# Mutating a nanobody against a TIGR01244 family phosphatase

The target is a TIGR01244 family phosphatase from Hyphomicrobiales, possibly a single domain of it.

Target sequence: MFFFRGSKPSIRKIDDRCSISGQIGVDDVKAIAEAGFKAIVCSRPDNEQSGQPAFADIAREARKHGLAAAHIPVSGFLTQSQAMRFRETMDAVDGPVLVYCLSGARAASLYSTYRK

Starting nanobody, numbered sequentially like the target: QVQLQESGGGLVQAGGSLRLSCAASGGISDINAMAWFRQAPGKAREFAAGIRFDDGSTDYEDSVKGRFTISRDNAKNTMYLQMNSLKPEDTAVYYCAASWIYLGRTPRVPKNYNYWGKGTQVTVSS

Every structure and effect here is computed, coming from comparisons of modelled interfaces rather than from measurement.

## CDR3 and CDR2 facing Ala69, Ala92 and Arg63

Does predicted binding get worse or better with the nanobody mutation Y102E?

Prediction: Much worse, most likely. In the parent sequence, the best design so far, Tyr102 of CDR3 rests against the target's Phe55, Ala59 and Ala69 and makes a backbone-to-backbone hydrogen bond with Ala69. With glutamate, the candidate cannot be placed reliably on the target. A charged carboxylate is probably a poor substitute for a ring on this nonpolar patch.

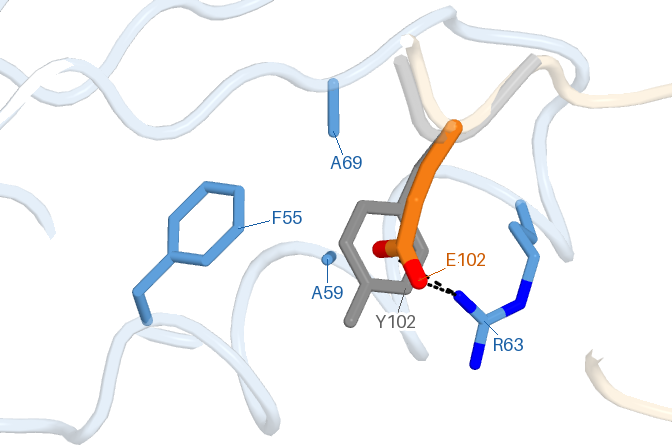
Y102E near the target's Phe55, Ala59, Arg63 and Ala69, with the old side chain gray, the new one orange and target residues blue. Only one of the repeated predictions is pictured each time, with dashes for its possible hydrogen bonds; only those that persist from model to model count as bonds in the text.

Tighter or looser predicted binding after R108S/N112E?

Prediction: Far looser. In CDR3, Arg108 has no lasting contact with the target, while Asn112 hydrogen-bonds to the backbone of the target's Ala92. The candidate has no dependable binding geometry. Glutamate lacks asparagine's side-chain hydrogen bond donor, which may matter, but either mutation could be responsible.

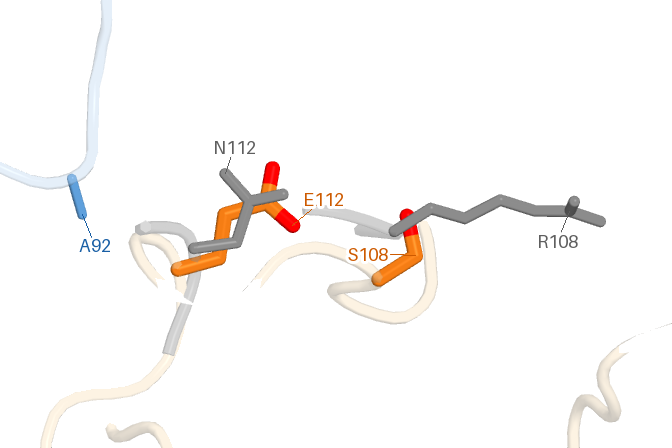
R108S/N112E, shown with the target's Ala92.

Estimate whether R52P/Y102T improves, impairs or maintains binding.

Prediction: Likely impairs it severely. Arg52 of CDR2 lies against the target's Arg63 despite their like charges, and Tyr102 covers the target's Phe55 patch. The candidate's position on the target is uncertain. Proline could distort CDR2 and threonine offers much less surface than tyrosine, but their effects cannot be separated.

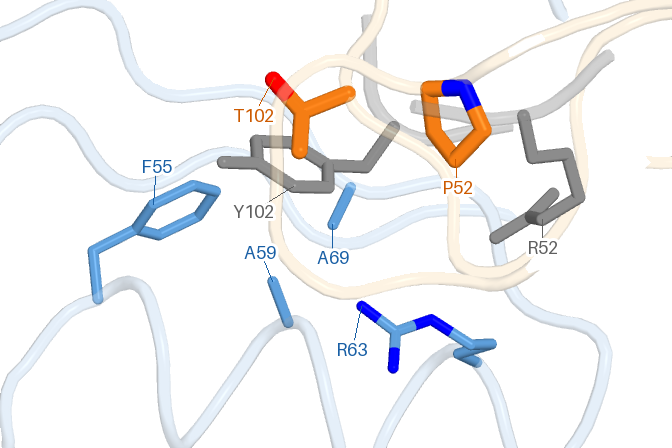
R52P/Y102T with the target's Phe55, Ala59, Arg63 and Ala69.

For D55E, which way does predicted binding move?

Prediction: Sharply downward. Asp55 of CDR2 touches the target's Arg63 and forms a salt bridge with it. Glutamate, one methylene longer, does both as well, so the contacts do not explain the loss. Preserving a charge is no guarantee of a harmless mutation.

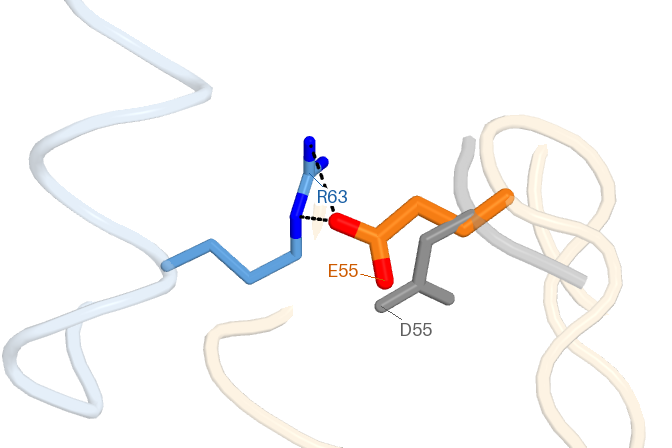
D55E beside the target's Arg63.

## CDR3 along the Glu88 helix and the Ala69 strand

Is binding expected to get worse or better with N114I/Y115R?

Prediction: Better, most likely. Asn114 and Tyr115, late in CDR3, only graze the target's Glu88. Now Ile114 nestles against the target's Glu88 and Ala92, and Arg115 forms a salt bridge with Glu88. The binder's Trp100 also changes partners on the target: it leaves Ala70 and Ile72, trades its hydrogen bond to Glu88 for one to Thr89, and leans on Glu88.

Added nonpolar contact and a complementary charge plausibly suit this helix, though this candidate cannot divide the credit. Both mutations enter the parent sequence.

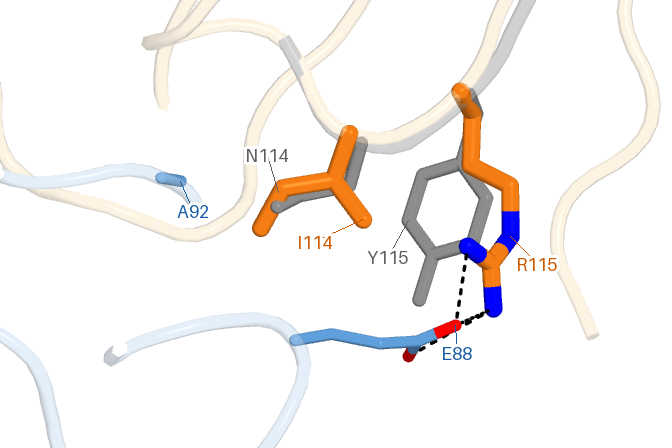
N114I/Y115R with the target's Glu88 and Ala92.

Tighter or looser modelled binding after Y102R/R115K?

Prediction: Much looser. Arg102 keeps the backbone bond to the target's Ala69 and still touches Phe55 and Ala69, but no longer meets Ala59. Lys115 preserves the salt bridge to the target's Glu88, while the binder's Trp100 loses its hydrogen bond to the target's Thr89. Poorer coverage of the nonpolar patch is a plausible cause, although lysine may contribute.

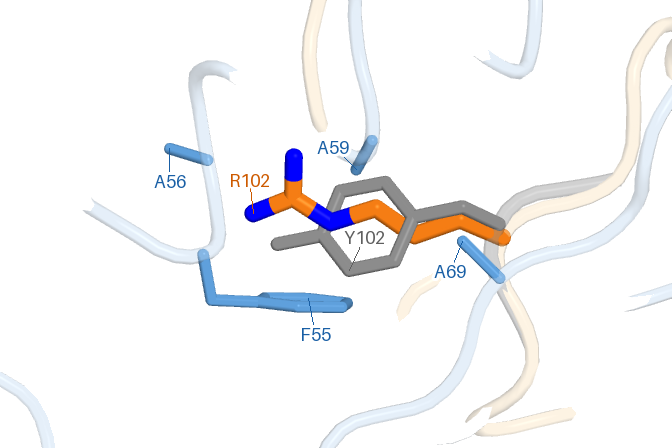
Y102R with the target's Phe55, Ala56, Ala59 and Ala69.

Estimate whether Y102P/R115Y improves, impairs or maintains binding.

Prediction: Likely impairs it greatly. The candidate has no trustworthy placement on the target. Proline lacks both the aromatic ring and the backbone NH, so it may disrupt the pairing of position 102 with the target's Ala69. Restoring Tyr115 also removes the charge that pairs with the target's Glu88, leaving the cause unresolved.

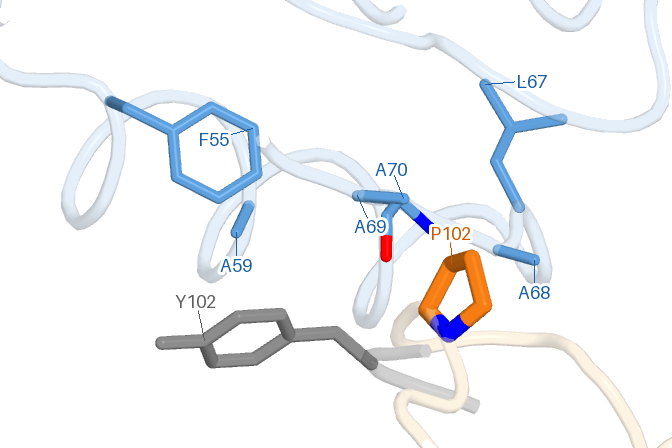
Y102P laid onto the parent's pose, with the target's Phe55, Ala59 and Leu67 through Ala70.

For W100Y/R115Y, indicate the direction of any change in predicted binding.

Prediction: Steeply downward. Trp100 of CDR3 lies against the target's Arg85 and Glu88 and hydrogen-bonds to Thr89. Tyr100 still meets Arg85 and hydrogen-bonds to its backbone, as well as to Glu88 and Thr89. However, Tyr115 makes no consistent contact, so the salt bridge is gone, and the binder's Ile114 parts from the target's Ala92. The extra hydrogen bonds apparently fail to compensate, though neither mutation can be blamed alone.

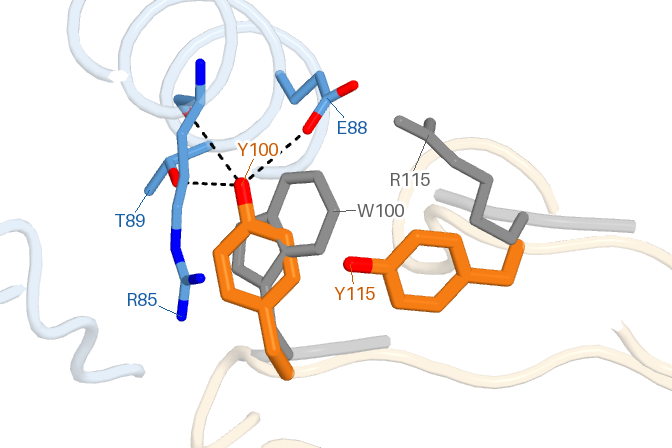
W100Y/R115Y with the target's Arg85, Glu88 and Thr89.

## Side chains opposite Arg63, Ala92 and Phe55

Does R52Y make predicted binding worse or better?

Prediction: Much worse, most likely. Tyrosine stays against the target's Arg63 and removes the pairing of like charges, which might seem helpful. Yet in CDR3, Asn112 loses its hydrogen bond to the target's Ala92, and Ile114 loses contact with the same residue. Arg52 may help position the binding loops, an inference that its local contacts do not establish.

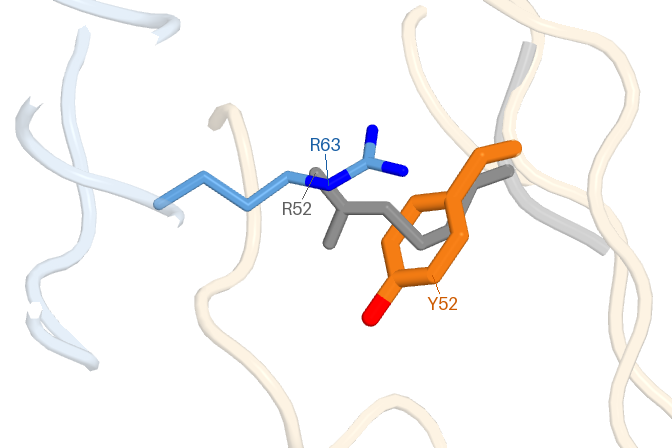
R52Y beside the target's Arg63.

Tighter or looser predicted binding after I114Y?

Prediction: Far looser. Ile114 fits against the target's Glu88 and Ala92, whereas the tyrosine candidate yields no reliable complex. A long, flat ring with a hydroxyl may be too bulky for a spot that accommodates a compact, branched hydrocarbon.

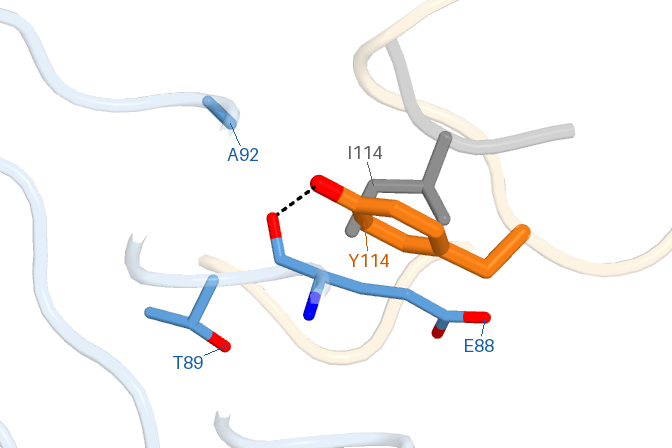
I114Y with the target's Glu88, Thr89 and Ala92.

Estimate whether Y102E improves, impairs or maintains binding now that the parent carries Ile114 and Arg115.

Prediction: Likely impairs it severely. This time the contacts can be read. Glu102 retains the backbone bond and contact with the target's Ala69, but gives up Phe55 and Ala59. The binder's Ser57 also loses a hydrogen bond to the target's Arg63. Backbone pairing alone seems insufficient, and the ring's coverage of the nonpolar patch probably matters.

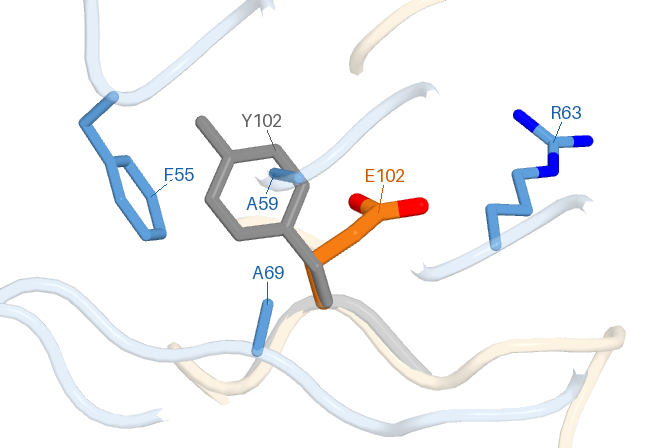
Y102E with the target's Phe55, Ala59, Arg63 and Ala69.

## The Gly66 loop and the Arg63 and Arg85 helices

For R105A, which way does predicted binding move?

Prediction: Upward, with binding improved. In the parent, Arg105 of CDR3 only brushes the target's Gly66. Ala105 settles against that glycine and forms a backbone-to-backbone hydrogen bond with it. A small side chain probably lets the two main chains approach closely. R105A joins N114I/Y115R in the parent sequence.

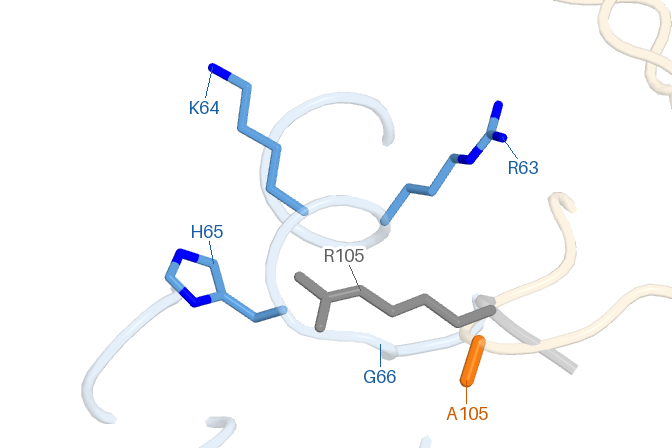
R105A with the target's Arg63, Lys64, His65 and Gly66.

Is binding expected to get worse or better with W100Q?

Prediction: Much worse, most likely. Glutamine only skims the target's Arg85 and Glu88, where tryptophan lies snugly, and the hydrogen bond to Thr89 disappears. Three other binder residues lose close contacts: Asp30 with the target's Arg85, Tyr102 with its Ala59, and Ile114 with its Ala92. The broad indole ring may therefore help seat the wider interface.

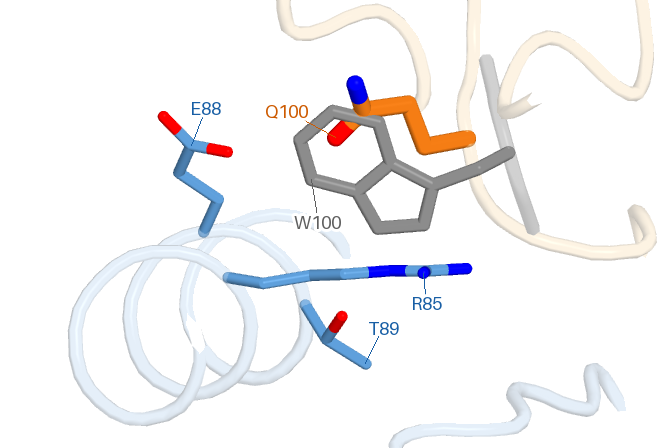
W100Q with the target's Arg85, Glu88 and Thr89.

Tighter or looser modelled binding after S57E?

Prediction: Looser. Ser57 of CDR2 hydrogen-bonds to the target's Arg63. Glutamate could in principle form a salt bridge there, but it makes no persistent target contact, and the binder's Ala105 loses its backbone bond to the target's Gly66. With the binder's Asp54 and Asp55 already engaging that arginine, another acid may be crowded out or repelled.

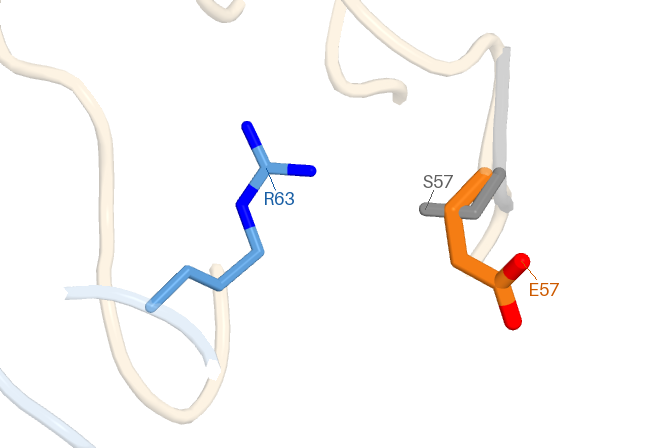
S57E beside the target's Arg63.

Estimate whether W100H improves, impairs or maintains binding.

Prediction: Likely impairs it greatly. Histidine keeps the contact with the target's Arg85 and the hydrogen bond to Thr89, but no longer lies against Glu88. Together with the glutamine result, this suggests that position 100 needs tryptophan's large surface, and that a smaller ring able to hydrogen-bond is not enough.

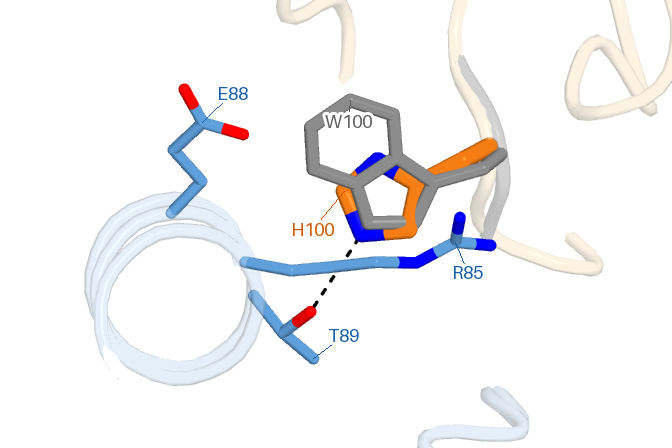
W100H with the target's Arg85, Glu88 and Thr89.

For I101K/K111V, indicate the direction of any change in predicted binding.

Prediction: Sharply downward. In CDR3, Ile101 rests on the target's Thr89, while Lys111 runs along the target's Ala92 and Asp94 and forms a salt bridge with Asp94. The candidate finds no convincing docking position. One mutation puts a charge at a nonpolar contact and the other removes a paired charge, so either or both could be the cause.

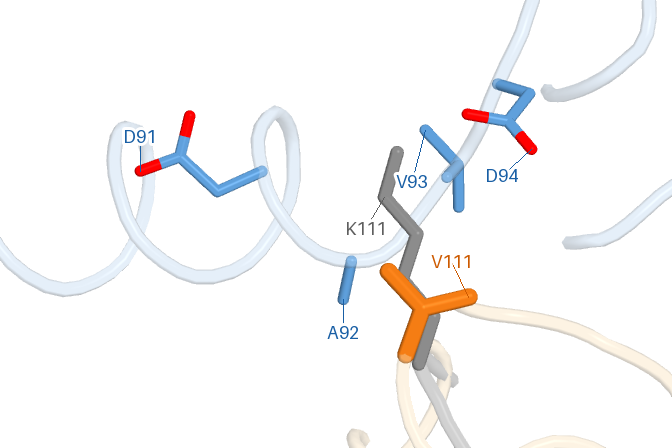
K111V laid onto the parent's pose, with the target's Asp91, Ala92, Val93 and Asp94.

Does I114N make predicted binding worse or better?

Prediction: Much worse, most likely. The restored asparagine makes only glancing contact with the target's Glu88 and Ala92, both of which isoleucine meets closely. Because the binder keeps Arg115, this candidate shows that Ile114 matters in its own right in this background. With tyrosine also faring badly, the site seems to favor a medium-sized aliphatic side chain.

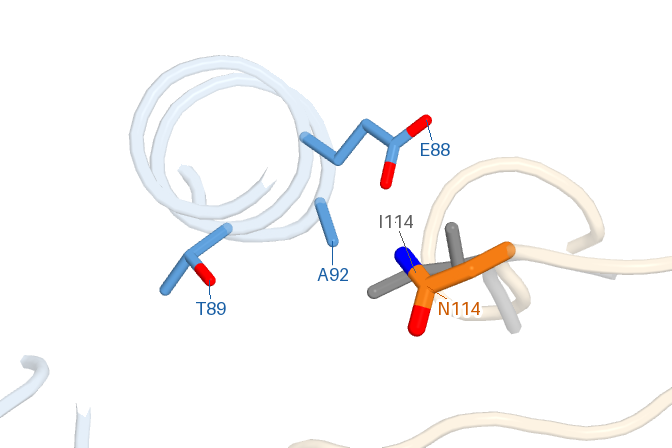
I114N with the target's Glu88, Thr89 and Ala92.

Tighter or looser predicted binding after A105V?

Prediction: Far looser. Valine holds neither alanine's close contact nor its backbone bond with the target's Gly66, and the binder's Ser57 loses its hydrogen bond to the target's Arg63. Since arginine also does worse than alanine, small size appears to be what counts, with even two added methyl groups hindering the approach.

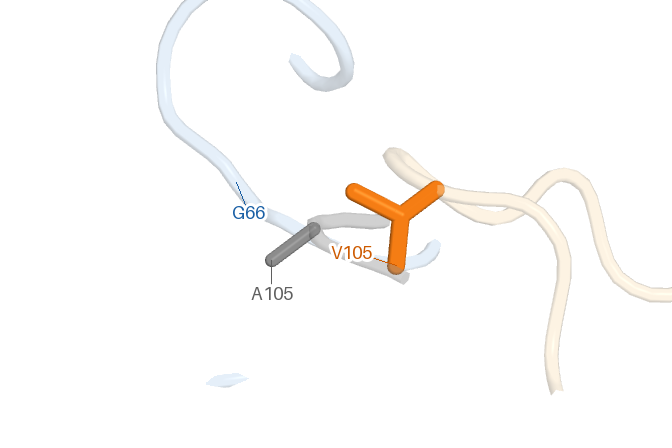
A105V beside the target's Gly66.

## The whole interface

The best design carries R105A/N114I/Y115R. Its interface is modelled with confidence, and its predicted binding is far better than that of the starting nanobody.

Final sequence: QVQLQESGGGLVQAGGSLRLSCAASGGISDINAMAWFRQAPGKAREFAAGIRFDDGSTDYEDSVKGRFTISRDNAKNTMYLQMNSLKPEDTAVYYCAASWIYLGATPRVPKNYIRWGKGTQVTVSS

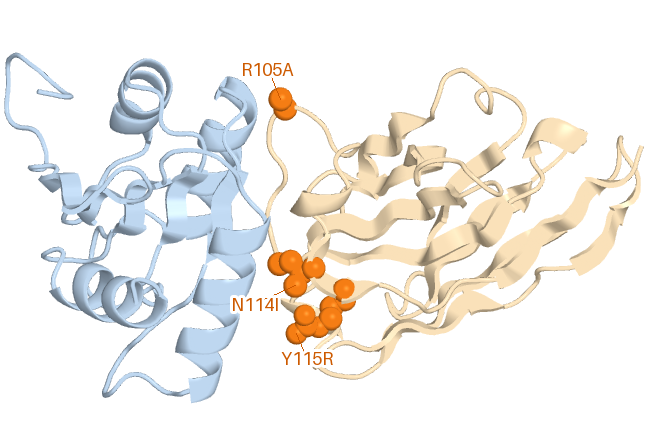
The final complex, with the target pale blue, the binder pale orange and the side chains that differ from the start as orange spheres.

The predictions favor a binder that grips mainly through CDR3. Along the target's helix from Arg85 to Ala92, they prefer the large indole of Trp100 and the compact hydrocarbon of Ile114. The binder's Tyr102 covers the target's Phe55, Ala59 and Ala69 while pairing with the backbone of Ala69, and a small residue, Ala105, allows a second backbone bond at the target's Gly66.

Opposite charges complete the modelled interface: the binder's Asp30 meets the target's Arg85, Lys111 meets Asp94, and Arg115 meets Glu88. The binder's Ile101 and Asn112 add contacts with the target's Thr89 and Ala92. None of these five positions is tested alone, so their individual worth is less certain. At the target's Arg63, the predictions favor keeping the CDR2 group of Asp54, Asp55 and Ser57, along with Arg52 despite its like charge.

They disfavor smaller side chains at binder position 100, an acid in place of the ring at 102, anything bulkier than alanine at 105, asparagine or tyrosine at 114, tyrosine at 52, and glutamate at 55 or 57.